# A minibinder across the helices of sigma-24

The starting binder covered a broad, mostly helical surface of the RNA polymerase subunit sigma-24 from Chloroflexota. Its first helix lay along a hydrophobic groove edged with polar residues, its second crossed the middle of the target, and its third reached an aromatic patch toward the target's C-terminus.

The target sequence, possibly a single domain: MDEATAVALVRDGNTEAFSYIVEHYHAPIHRYLYHLTGDYELTRDLVQDTFIRAYENMIKTDSELSLRVWLYKIAENNARQYYRRKKLVAFIHFSSNDADDIPGGNRMEEMNRSIAIEEAMLKVPYKNRVCLVLHFVEGFKYREIAETLGISKEAVRKRVARGSLEFRRHYSEEGVENETL

The starting binder, 69 residues long: MSLKRLSRSELKKALRKLLDYLEKRFSGFNSRFFKTFWLFFPDDGDHGGYRYYRNRFLRAIFYGDDDDD

Modelled complex:
Amino acid sequence: MDEATAVALVRDGNTEAFSYIVEHYHAPIHRYLYHLTGDYELTRDLVQDTFIRAYENMIKTDSELSLRVWLYKIAENNARQYYRRKKLVAFIHFSSNDADDIPGGNRMEEMNRSIAIEEAMLKVPYKNRVCLVLHFVEGFKYREIAETLGISKEAVRKRVARGSLEFRRHYSEEGVENETL
Amino acid sequence: MSLKRLSRSELKKALRKLLDYLEKRFSGFNSRFFKTFWLFFPDDGDHGGYRYYRNRFLRAIFYGDDDDD
Repeated sequence: MDEATAVALVRDGNTEAFSYIVEHYHAPIHRYLYHLTGDYELTRDLVQDTFIRAYENMIKTDSELSLRVWLYKIAENNARQYYRRKKLVAFIHFSSNDADDIPGGNRMEEMNRSIAIEEAMLKVPYKNRVCLVLHFVEGFKYREIAETLGISKEAVRKRVARGSLEFRRHYSEEGVENETL
Repeated sequence: MSLKRLSRSELKKALRKLLDYLEKRFSGFNSRFFKTFWLFFPDDGDHGGYRYYRNRFLRAIFYGDDDDD
């Protein structure tokens, strides 16, 4: 089954076709929302809410956006609403101390690099962080990010540039030995 | 042929079950490390690849990439 067929079936009331969309997008949407929030349990709730809203709006809306862009747009709206209502500080600690699951022999080193990346990303202001994650993690081109966020391609370029500078500053300040790039 | 739509409550329950099932299959190690690094690049065919993708991410963010269009 392809995406266009699945969308058409969902609009005709076929909830089983929606399972196809969830199965293909749950992992990337979870990854995206986790990097925006740094909170595993919040991410699980936001993923569920994203797909609930996607189902409800897919029936009502004839969007010109691709399914991917459209889904990520809903996901970002959900994350942004949460960010505006609550602080994220209390959730930083849950990302530490899983070194025993890291493959290979350099468990402490790999965990420290992982923590430094996550902490640096979370210190980037939200609007710039979204662009960094969409571009560098999710592989969106600047035009696709512009469509997802409803901003100009020039604004995307500025947010990526500024967000990258902010990430680099925070990553260097974490006191973790930088690996050779 | 399906003429029945789920109520919001029914959808929420069904979706929670599906997402819980999918989460278990993708986080088979139940590891926060994989939640961070595997979720960067979910490529099951390259199990040793997380260091490569992390380093590629860092190179791109520090030195730029072919980012236009």

Every structure and outcome here was computed, and none was measured. Each design was made from the running best and compared with it; edited residues are always the binder's.

## The groove under helix 1

The first design combined R16K, L19V and D67L. Arg16 had hydrogen-bonded to target Gln48, Leu19 had rested against target Val47 and Gln48, and Asp67 had hydrogen-bonded to target Tyr142. It ranked worse. Both hydrogen bonds disappeared, the lysine remained near the target's like-charged Arg44, and the shorter valine met target His26 instead. Any of these changes could have contributed.

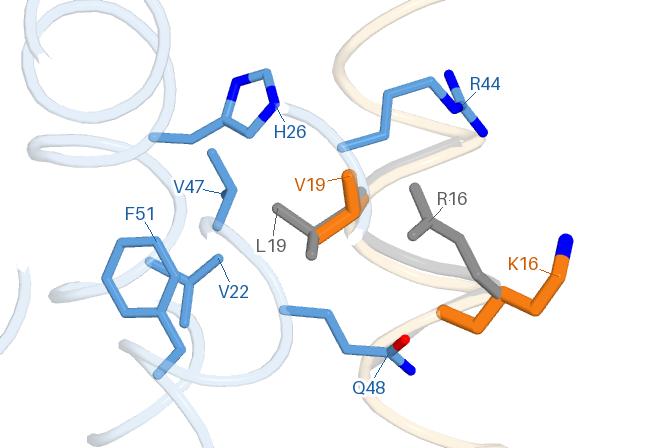
L19V and R16K near target Val47, Gln48 and Arg44, with old side chains gray, new ones orange and target residues blue. Dashes in these pictures mark polar contacts in a single prediction; the discussion ignores those that don't recur across predictions.

Next came L15Y, Y50R and N55E. Leu15 had sat among the target's Val22, Phe51 and Ile52, Tyr50 had touched its Pro103 and Glu110, and Asn55 had no regular partner. The modelled interaction got weaker. The binder moved, the new tyrosine hydrogen-bonded to target His26, and Arg50 found no partner. A bulky, polar-tipped ring probably suited the groove less well than leucine.

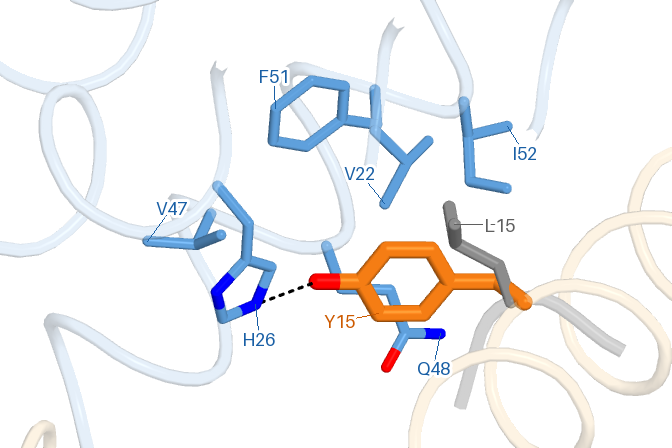
L15Y with target Val22, His26, Phe51 and Ile52.

## The aromatic patch and the central crossing

K12A, F40L and F57Y changed one residue in each helix. Lys12 had contacted target Ile52 and Gln48, Phe40 had leaned on target His35, and Phe57 had nestled among target Met121, Phe136, Val137 and Phe167. This design was far less likely to bind, by the model. The binder shifted, leaving Leu40 and Tyr57 without stable contacts. Burying a hydroxyl in that oily pocket may have been costly, though F57Y was never tested alone.

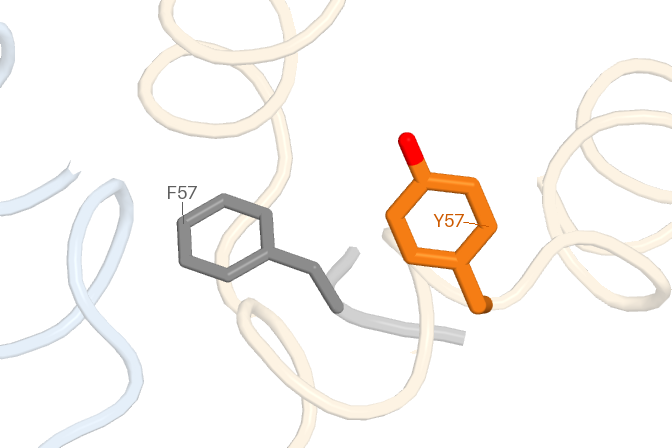
F57Y, with the old binder laid onto the new pose and no target residue near enough to draw.

K35R and N55D altered a lysine that lay against target Tyr40 and an asparagine with no consistent contact. The pair was predicted to be neutral. Arg35 only grazed Tyr40 and Asp55 remained free, consistent with a conservative swap and a position outside the interface.

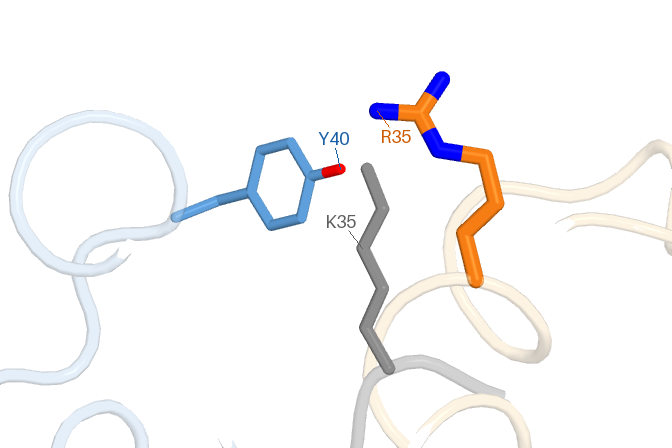
K35R beside target Tyr40, with the old binder laid onto the new pose.

L58F and I61P both fell in helix 3. Leu58 had contacted the target's Ile117, Phe167, Tyr171 and Leu181, while Ile61 met its Leu132, Phe136, Ser164 and Phe167 and made a backbone hydrogen bond to its Arg168. The edits were expected to reduce affinity. In the altered pose, Phe58 made only glancing contacts and Pro61 had no lasting ones. Proline likely disturbed the helix, and the larger ring may have fitted poorly.

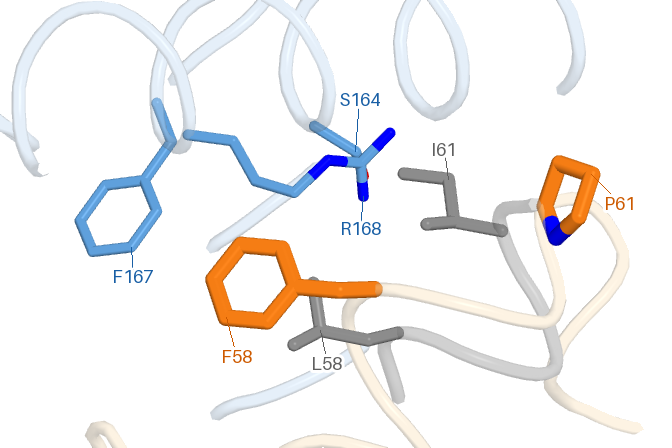
L58F and I61P near target Ser164, Phe167 and Arg168, with the old binder laid onto the new pose.

## The two ends of the interface

In the N-terminal loop came S2N, K4T and R5W. Ser2 had been free, Lys4 had brushed target Gly13, and Arg5 had lain on target Ile59. The ranking stayed about level. Trp5 added target Tyr55, but binder Leu6 lost target Thr15, so the changes may have offset each other.

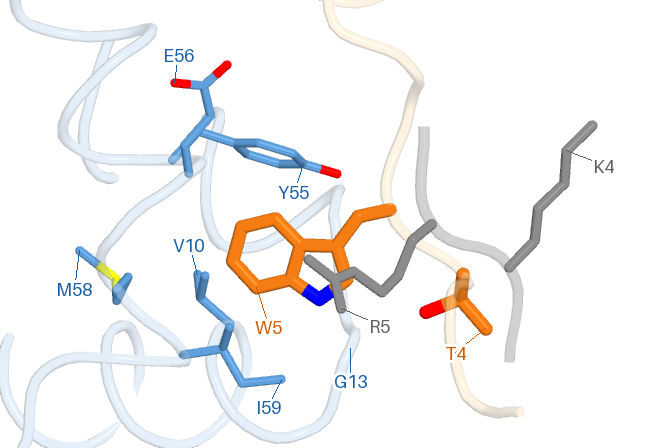
R5W and K4T near target Gly13, Tyr55 and Ile59.

L3K, F41A and I61V replaced an unengaged leucine, a phenylalanine that skimmed target Arg31, and the isoleucine in the aromatic patch. This design ranked better and became the running best, carrying all three edits forward. Lys3 lightly touched target Asp12, Ala41 made a backbone hydrogen bond to Arg31, and Val61 kept most of isoleucine's contacts. Binder Trp38 also gained target Tyr34 and Tyr40, and binder Leu39 gained target Ser114. Removing the ring may have let helix 2 settle, but no edit was isolated.

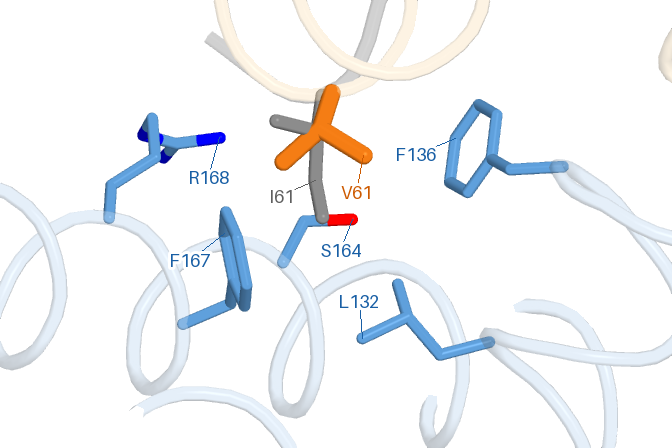
I61V among target Leu132, Phe136, Ser164, Phe167 and Arg168.

## Helix 1 and its charged rim

K3L, L15E and E23K restored leucine at the lightly engaged position 3, replaced the groove-bound Leu15, and reversed the charge of Glu23, which had hydrogen-bonded to target Tyr40 and formed a salt bridge with target Arg44. The result ranked far worse. The binder could not be placed reliably. Plausibly, the groove disfavored a buried carboxylate and Arg44 repelled the lysine.

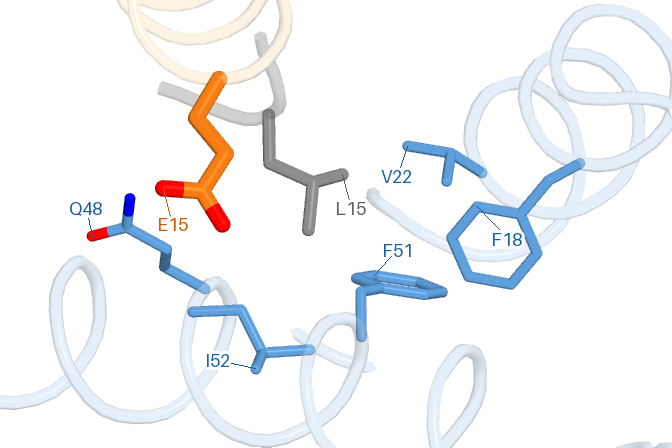
L15E laid onto the earlier pose, among target Phe18, Val22, Phe51 and Ile52.

The following design carried L22Q, E23A and L58F. Leu22 had covered target Val22, Glu23 and His26; binder Glu23 had held target Tyr40 and Arg44; and Leu58 had met target Ile117, Phe167 and Tyr171. Predicted binding fell sharply, and no dependable pose emerged. The loss of both a hydrophobic side chain and a salt-bridging one from helix 1 could explain it, although L58F had also appeared in an earlier setback.

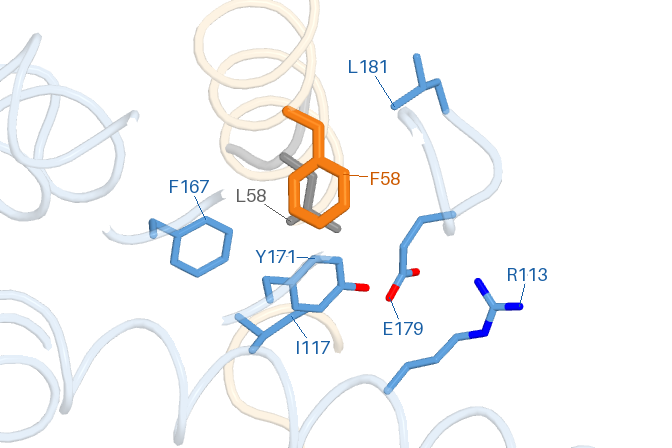
L58F near target Ile117, Phe167 and Tyr171.

R8Y and L39V replaced an arginine paired with target Glu56 and a leucine lodged among target Tyr34, His35, Ser114 and Glu118. Together they were predicted to be strongly deleterious. Tyr8 touched target Ile52 but could form no salt bridge, and Val39 merely brushed target Arg31 as helix 2's contacts rearranged. Valine was probably too short for the leucine's niche.

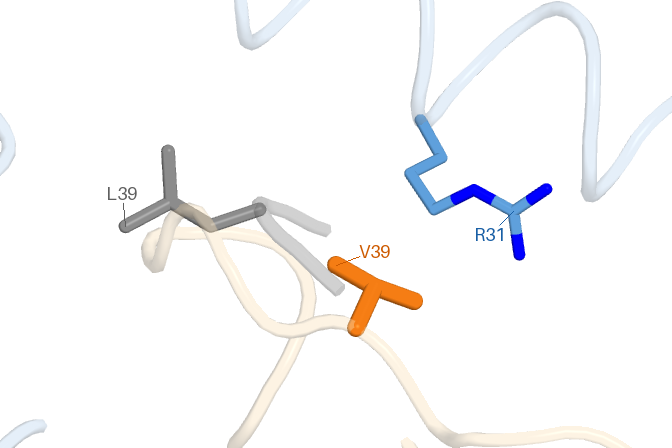
L39V near target Arg31, with the old binder laid onto the new pose.

## Helix 2, its loops and the far edge

K4R, K35E and F62L came together. Lys4 had made faint contacts around target Gly13, Lys35 a backbone hydrogen bond to target Tyr34, and Phe62 had lain against target Arg168 and Tyr171. The design ranked worse. Leu62 retained only Arg168, Glu35 moved to target Tyr40, and binder Trp38 and Leu39 each lost contacts. Lost aromatic packing and a looser helix 2 were both plausible causes.

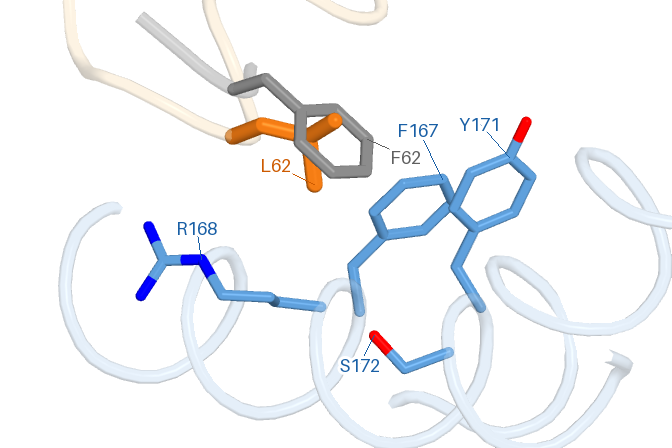
F62L with target Phe167, Arg168 and Tyr171.

M1Y, L11V and R32W followed. Met1 had skimmed target Glu16, Leu11 had rested on target Ile52 and Tyr55, and Arg32 had just reached target Ile102 and Met111. The modelled interaction became much weaker. Yet Val11 kept both partners, and Trp32 spread over target Phe94, Asp98, Ile102 and Met111. Binder Leu19 lost target Phe51, hinting at a poorer fit in the groove, but the contacts did not explain so large a drop.

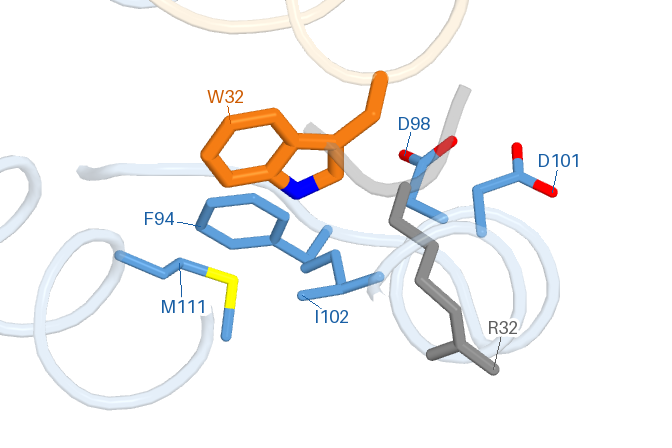
R32W near target Phe94, Asp98, Ile102 and Met111, with the old binder laid onto the new pose.

F33I and D43H edited the loops flanking helix 2. Phe33 had scarcely reached target Met111, whereas Asp43 had touched target Pro28 and formed a salt bridge with target Arg31. Binding became less likely, by the model. Neither new residue engaged the target, and the lost salt bridge seemed the likelier cause.

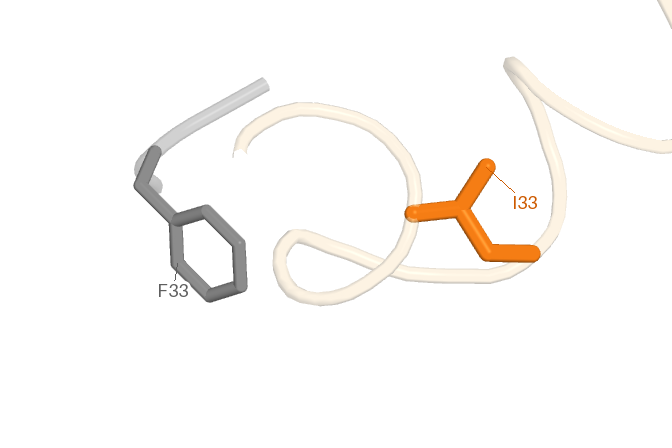
F33I, with the old binder laid onto the new pose and no target residue within drawing range.

F62W and D69Q changed the ring beside target Arg168 and Tyr171, and the terminal aspartate that hovered near target Lys141, Arg143 and Lys153. The pair was expected to lower affinity. Trp62 added target Leu181, but Gln69 lost touch with the basic patch, and binder Trp38 lost target Tyr34 and Tyr40. Those losses may have outweighed the larger ring's extra reach.

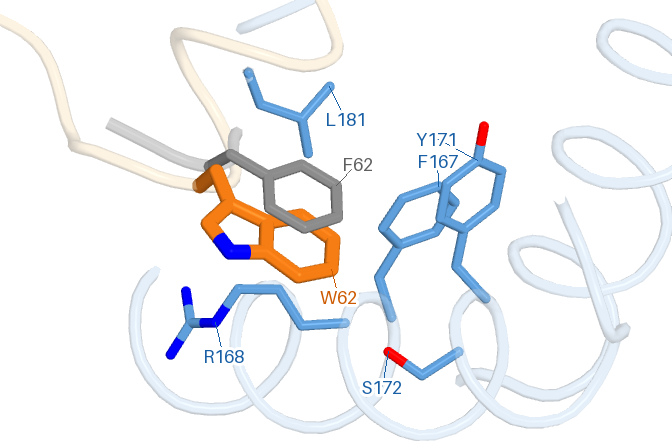
F62W with target Arg168, Tyr171 and Leu181.

L11N and L39F replaced the leucine on target Ile52 and Tyr55 and the one between target His35 and Ser114. This design ranked much worse, and its placement was uncertain. Asparagine likely suited the hydrophobic groove poorly, while phenylalanine may have overfilled the central niche.

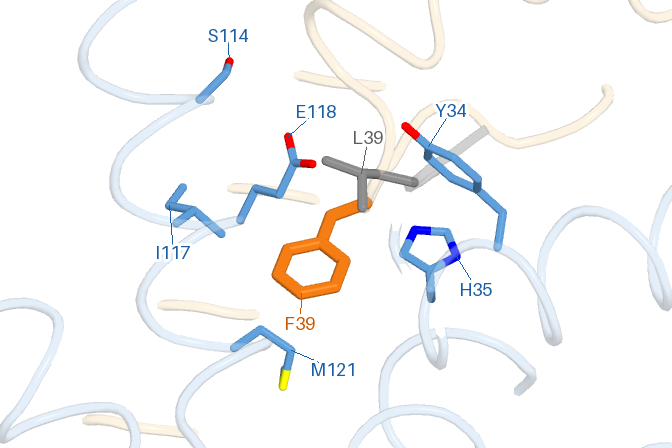
L39F among target Tyr34, His35, Ser114 and Glu118.

F33E and K35R replaced the phenylalanine that grazed target Met111 and the lysine whose backbone bonded to target Tyr34. They were predicted to be beneficial, and both entered the running best. Glu33 had no fixed partner, but Arg35 lay against target Tyr34 and Tyr40. Binder Ser31 gained a hydrogen bond to Tyr40, and binder Arg32 a salt bridge with target Glu41. A polar residue at 33 may have freed the loop to reposition. K35R had been in a neutral design on the earlier background, so its share was unclear.

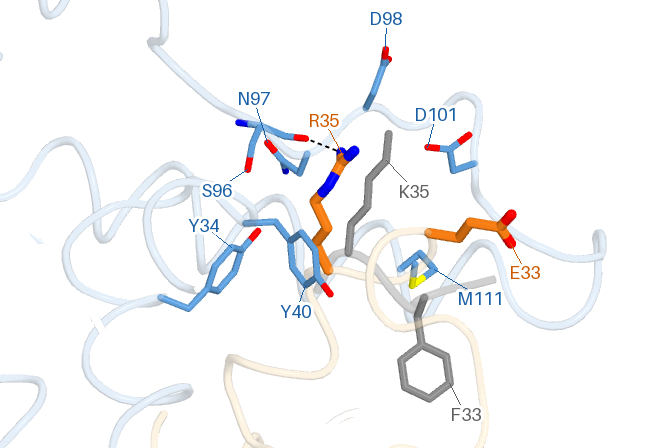
K35R and F33E near target Tyr34, Tyr40 and Met111.

M1L, L39Q and R54E changed the methionine near target Glu16, the central leucine, and an arginine that paired with target Glu110 despite lying close to target Arg113. The outcome was a steep fall in predicted binding. Glu54 did form a salt bridge with Arg113, but Gln39 lost the niche and binder Ser31 and Arg32 left target Tyr40. As with valine and phenylalanine at 39, losing leucine's fit was a reasonable suspect, though other edits accompanied each swap.

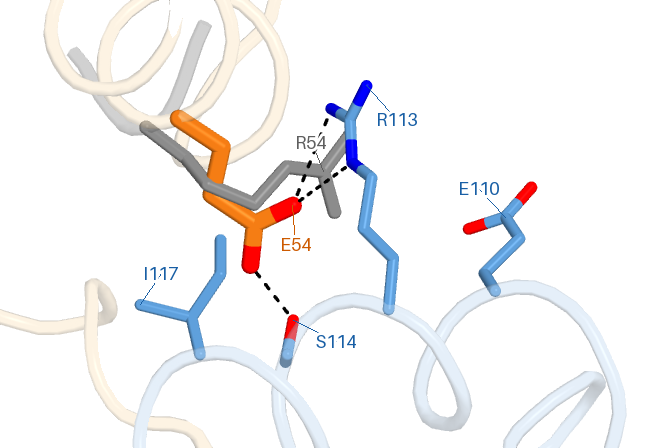
R54E with target Glu110, Arg113, Ser114 and Ile117.

## The whole interface

The best design overall carried L3K, F33E, K35R, F41A and I61V. It ranked far better than the start, with a confidently predicted interface.

Its sequence: MSKKRLSRSELKKALRKLLDYLEKRFSGFNSREFRTFWLFAPDDGDHGGYRYYRNRFLRAVFYGDDDDD

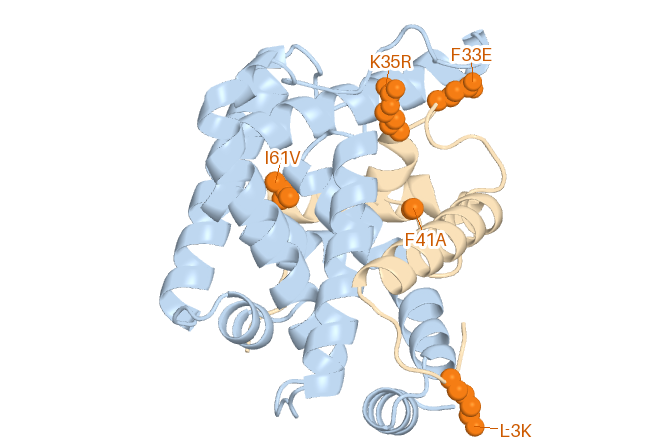
The final complex, with the target pale blue, the binder pale orange and side chains that differ from the start as orange spheres.

Because edits came in groups, the preferences at single positions remained inferences. The predictions favored leucines at binder positions 11, 15, 19 and 22 in the groove around target Val22, Phe51 and Ile52. Along its rim, they favored binder Arg8, Arg16 and Glu23 facing target Glu56, Gln48 and Arg44, respectively.

In the middle, they favored binder Leu39 between target His35 and Ser114, with binder Trp38 and Arg35 against target Tyr34 and Tyr40. A small residue at 41 and an acid at 43 suited target Arg31. On the aromatic patch around target Phe136, Phe167 and Tyr171, the preferred binder residues were Phe57, Leu58, Val61 and Phe62.

The predictions argued against putting polar groups in the hydrophobic pockets, resizing well-fitted leucines, placing proline in helix 3, or removing the acids that faced the target's arginines. Extra contacts from a large aromatic residue were no guarantee of a better ranking.